Side-chain choices for a minibinder against FlgN

How can a small helical protein cover a long, largely hydrophobic surface while accommodating the polar and charged groups scattered along it? That is the problem posed by this site on FlgN from Planctomycetota, which spans both helices and loops.

Target sequence: MNCQLLASKIQQLQPESSTQDIARLCLLLSNVSEKLDELQDERNLRAAWSEVGLKLQAATDQHAAMTEELEELASSDPEQFSRDQIWVLIRAIKVQSQVLQMYVGQPALDV

Starting binder, 66 residues in two helices: SPEKEKVKELKEEVAELEKEYDERIEIFEKKGSEAGLVNAAALADIKELYFGFQKRIFEILKIALN

In silico complex, binder last:
Amino acid sequence: MNCQLLASKIQQLQPESSTQDIARLCLLLSNVSEKLDELQDERNLRAAWSEVGLKLQAATDQHAAMTEELEELASSDPEQFSRDQIWVLIRAIKVQSQVLQMYVGQPALDV
Amino acid sequence: SPEKEKVKELKEEVAELEKEYDERIEIFEKKGSEAGLVNAAALADIKELYFGFQKRIFEILKIALN
Repeated sequence: MNCQLLASKIQQLQPESSTQDIARLCLLLSNVSEKLDELQDERNLRAAWSEVGLKLQAATDQHAAMTEELEELASSDPEQFSRDQIWVLIRAIKVQSQVLQMYVGQPALDV
Repeated sequence: SPEKEKVKELKEEVAELEKEYDERIEIFEKKGSEAGLVNAAALADIKELYFGFQKRIFEILKIALN
């Protein structure tokens, strides 16, 4: 199975999804599933889709919370940041990198 | 300091990740198919959203850690 076949299958299951949303989902699914052929089985596809959706929702929620914290910090003097505030920023970078990894993970894309 | 050391480590990780995004975008664009161009656009949008934000955080941390 390749990304074009996977995208077609997703569109059949979710016909209201935009082309861009389908492309993002295909990128995520191909990176969490080492064997794309297993996604030909609808039960496996739904399980992988549910897992990816939960991870993305959790990462999106964390990103939104950290963005709000960053906006508050941006209005203050960085030279006056506490150690705890510095570690909030360090953690924000790490969480965002985990989201970014979800889209490019395994390089075995056959698009 | 442990903070400076961690920031240095994360800078290297983020730079490598951004390079991976640029390489994947180029691969999709070179393919030239409709699906390839849509995938390249999706990655470019994600790159702009997240790496821009991370770069601002690194500049703030540079000041905060002196």

Every structure and binding outcome described here comes from computation rather than experiment. Each design makes one swap in the binder and is compared with the parent sequence, meaning the best one so far.

1. K6R leaves computed binding about the same. Like lysine, the arginine rests against target W87 and I90, but it also puts its positive charge near target K94. Binder E3 gains contact with target I90. Small gains and costs may cancel, and the parent sequence keeps K6.

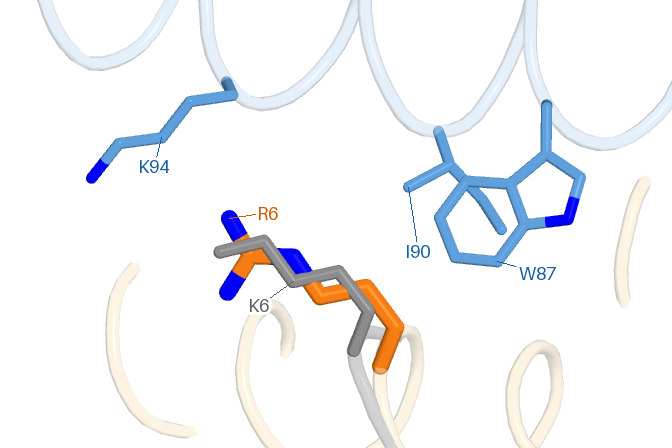
K6R beside target W87, I90 and K94, with the old side chain in gray, the new one in orange and target residues in blue. Throughout, dashed lines are the polar contacts of just the one model drawn; the discussion ignores those that don't recur across predictions.

2. F28L ranks far worse and is dropped. The phenylalanine, in the binder's first helix, lies against target L27 and V111, whereas leucine meets target Y103 instead. The binder shifts, and although new contacts form, binder E3 loses its hold on target I86 and W87. The ring may help set the position of the whole helix.

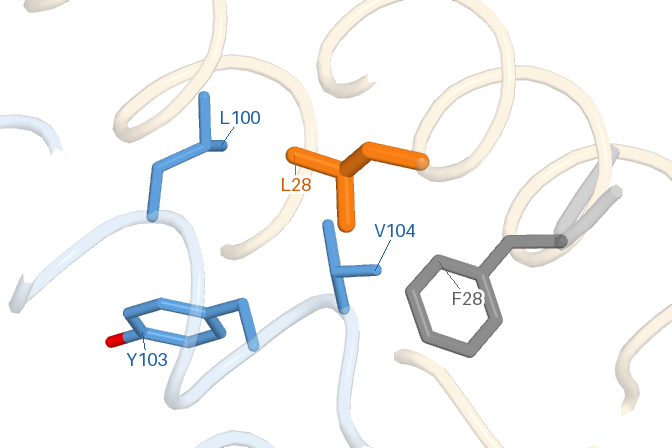
F28L near target L100, Y103 and V104, with the old binder laid onto the new pose.

3. With F53Y, the ranking hardly moves. Both rings reach from the second helix to target H63, L70 and Q96, though tyrosine gives up target T67. The added hydroxyl brings no evident benefit, and F53 stays.

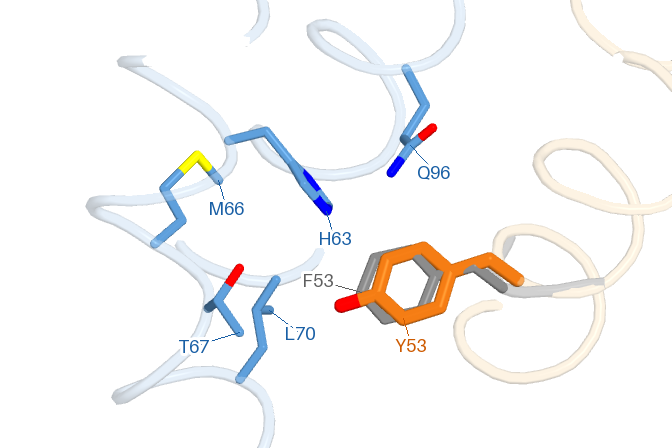
F53Y among target H63, M66, T67, L70 and Q96.

4. F58W is expected to make little difference. The larger ring touches only target I93, as phenylalanine does, while binder L61 loses contact with target I86. The extra surface finds no new partner, and the swap is not kept.

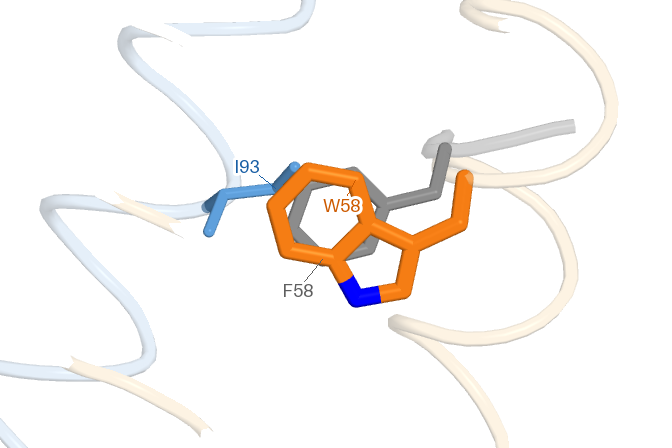
F58W next to target I93.

5. Computed binding holds steady with K31S. The lysine leans on target V111, while the short serine has no lasting contact with the target. That interaction therefore seems to contribute little. The parent sequence retains K31.

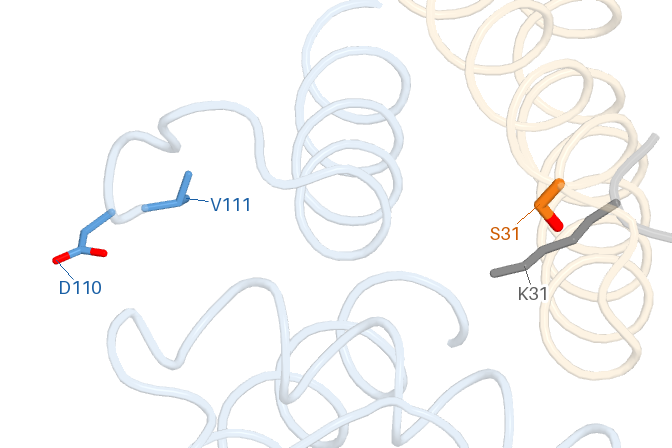
K31S with target D110 and V111.

6. L17I ranks level with the parent sequence. Midway along the first helix, leucine touches target S97, L100 and Q101. Isoleucine, which branches closer to the backbone, misses L100. Elsewhere, binder I46 gains target R24 and binder I57 loses target L70. The trade appears even, so L17 remains.

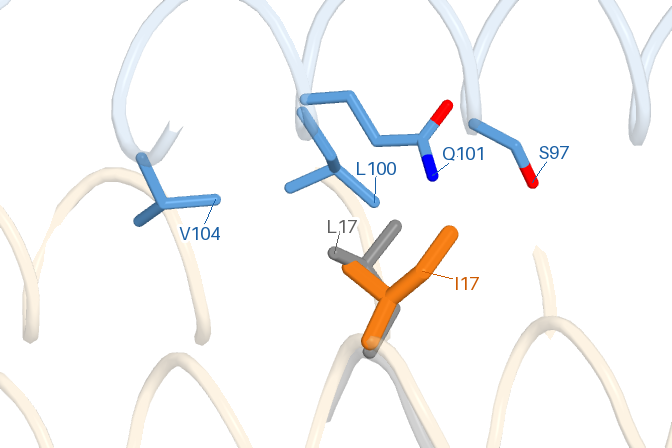
L17I alongside target S97, L100, Q101 and V104.

7. Computed binding goes up with N39L. The asparagine, early in the second helix, only grazes target A23 and L27. Leucine settles against both and reaches target C3, while binder I46 picks up target R24. A hydrocarbon side chain probably suits this nonpolar patch better than an amide, which is costly to remove from water. L39 enters the parent sequence.

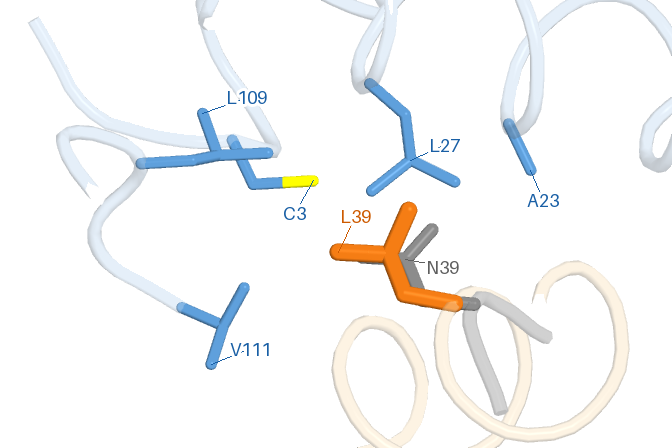
N39L with target C3, A23, L27, L109 and V111.

8. I46Y is expected to hurt. Tyrosine has the same neighbours as isoleucine, target R24 and Y103, but further along the second helix binder Q54 loses its packing against target I93. The ring may be too bulky to let the helix sit as before. I46 is retained.

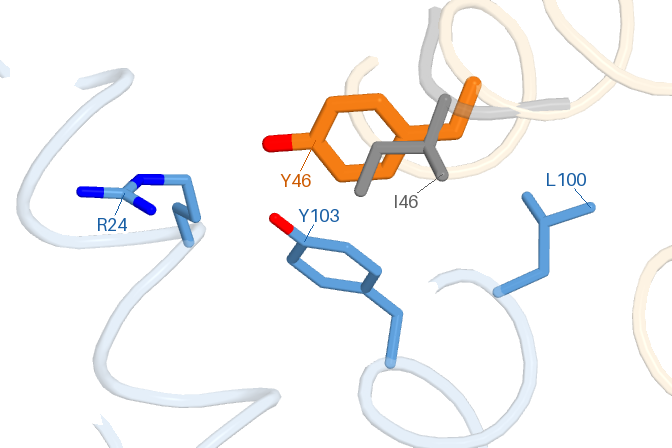
I46Y beside target R24, L100 and Y103.

9. Y50I has little effect on computed binding. Isoleucine preserves the tyrosine's contacts with target Q96, V99 and L100, although binder F28 parts from target V111. Nonpolar bulk seems sufficient here, with or without a ring. The parent sequence keeps Y50.

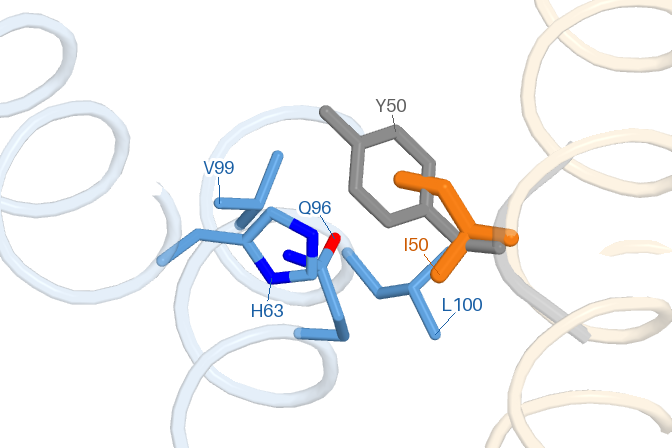
Y50I among target H63, Q96, V99 and L100.

10. V38L ranks better and is carried forward. Valine and leucine both touch only target T19, so the local contacts do not explain the gain. Along the same helix, however, binder A42, L49 and F53 now meet target A23, H63 and M66, respectively. Leucine favors helices more than valine does and may subtly improve how this one sits.

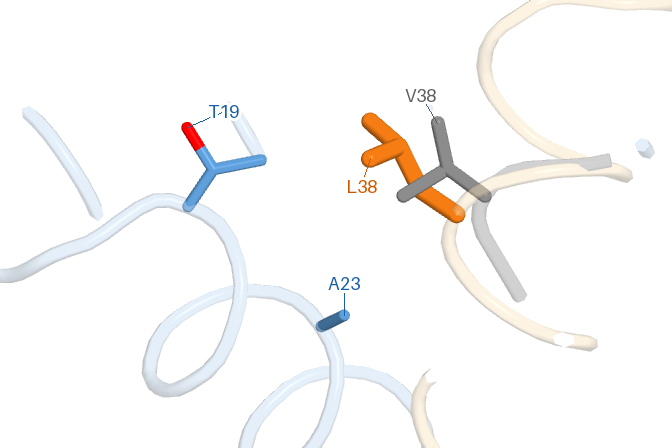
V38L near target T19 and A23.

11. With F28Q, computed binding goes down. Glutamine loses the ring's contacts with target L27 and V111 and finds no stable replacement, and binder K31 also lets go of target V111. A flexible polar chain, like leucine earlier, seems a poor substitute for a broad aromatic face. The swap is dropped.

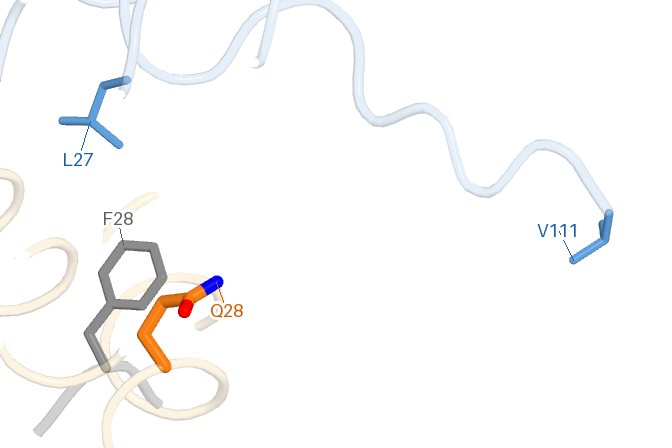
F28Q with target L27 and V111.

12. K6Y is expected neither to help nor to hurt. In the current parent sequence, lysine touches target W87 and sits near the like charge of target K94. Tyrosine removes that pairing, contacts target W87, I90 and K94, and hydrogen-bonds to the last. Binder E3 loses its hydrogen bond to target W87, which may offset these gains. K6 stays.

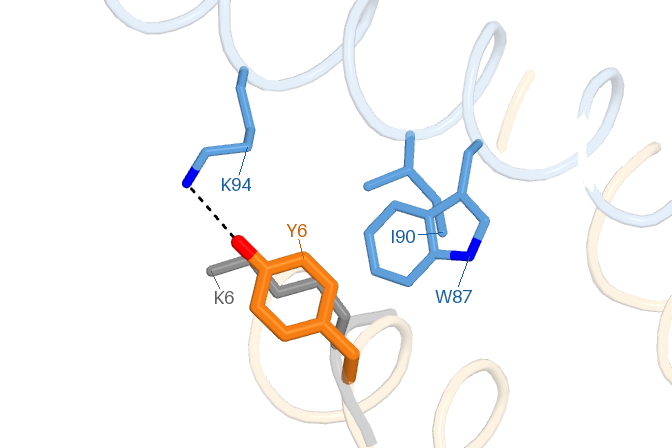
K6Y beside target W87, I90 and K94.

13. I57A is expected to help. Isoleucine touches target L70, L89 and I93, while alanine reaches only I93. Yet binder K6, L39 and F53 gain contact with target I90, L109 and A92, respectively. One reading is that the larger side chain props the surfaces apart, and trimming it improves the fit elsewhere. A57 joins the parent sequence.

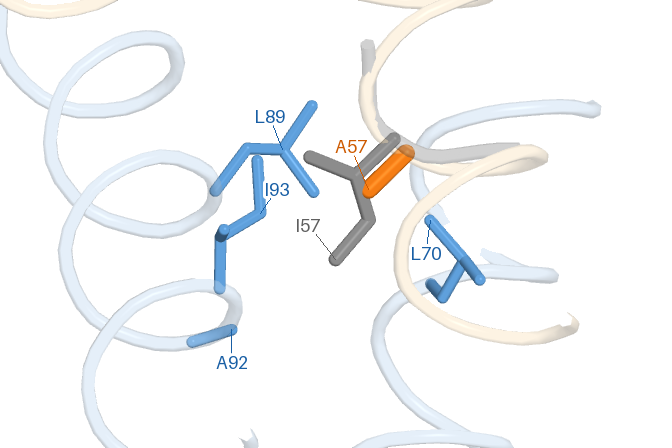
I57A among target L70, L89, A92 and I93.

14. I46W ranks worse and is set aside. Tryptophan keeps the isoleucine's partners, target R24 and Y103, and adds target L27, so the contacts alone do not account for the decline. Together with I46Y, the result suggests that this space suits a compact side chain better than a large ring.

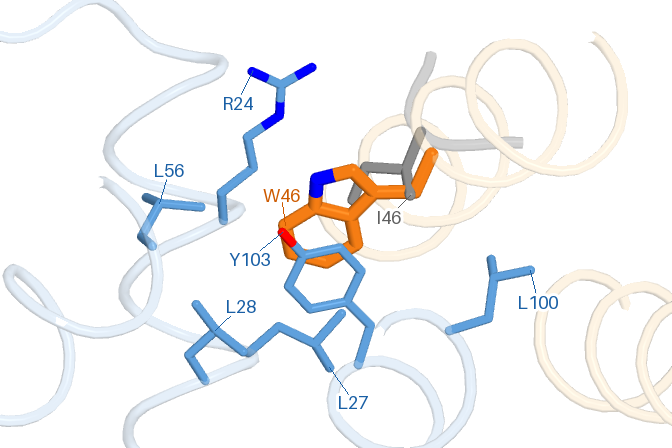
I46W with target R24, L27, L28, L56, L100 and Y103.

15. F28Y sends computed binding up. Tyrosine preserves the ring's contacts with target L27 and V111, extends to target A108 and L109, and hydrogen-bonds to the L109 backbone. Binder R24 loses its packing and backbone hydrogen bond with target V104, but the added hold on the target's terminal loop apparently outweighs this. Y28 is carried forward.

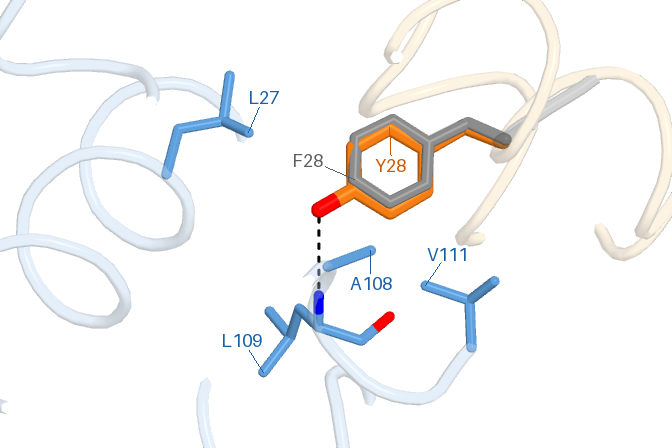
F28Y beside target L27, A108, L109 and V111.

16. L10M ranks about the same as the parent sequence. Methionine covers target I90 and I93, as leucine does, and stretches to target K94. Its greater flexibility may cancel the value of that reach, and L10 remains.

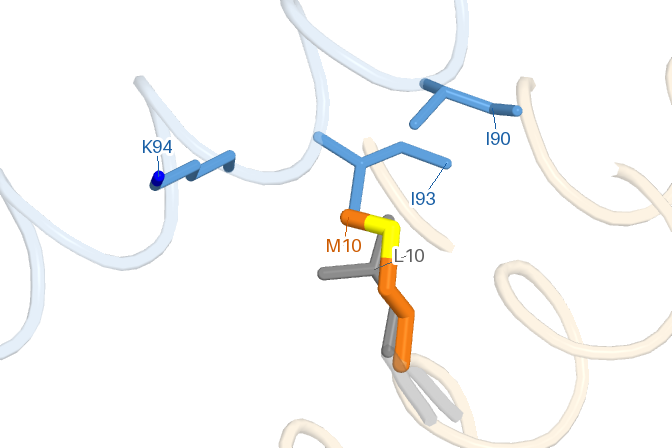
L10M near target I90, I93 and K94.

The best design overall is design 15, which combines F28Y, V38L, N39L and I57A. It ranks far better than the starting binder, and its interface is predicted with confidence.

Final sequence: SPEKEKVKELKEEVAELEKEYDERIEIYEKKGSEAGLLLAAALADIKELYFGFQKRAFEILKIALN

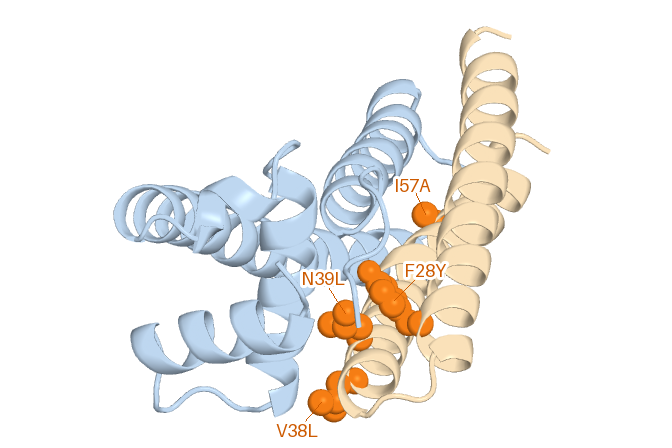
The whole final complex, with the target in pale blue, the binder in pale orange and side chains that differ from the start as orange spheres.

What does this target want from a binder? The predictions favor a long nonpolar face shared between the helices. Binder V7, L10, L17 and Y21 follow the target from I90 to V104, while binder Y50, F53, I60 and L61 cover a neighbouring strip that includes target H63, L70 and L89. Modelled salt bridges join binder E3, E13 and R56 to target R83, K94 and E71, respectively, though no swap tests them.

The clearest predicted preferences are an aromatic ring at binder position 28, preferably tyrosine to engage the target's loop backbone, and leucine at 39 against target C3, A23 and L27. Leucine is also favored at binder position 38, although it has no steady target contact in the final model. Less bulk is favored at binder positions 46 and 57, with isoleucine and alanine respectively.

The predictions argue against leucine or glutamine at binder position 28 and large aromatics at 46, and they are indifferent to the swaps tried at 6, 10, 17, 31, 50, 53 and 58. Extra contacts at a single position do not reliably raise computed binding, so judge each side chain by how the whole interface fits around it.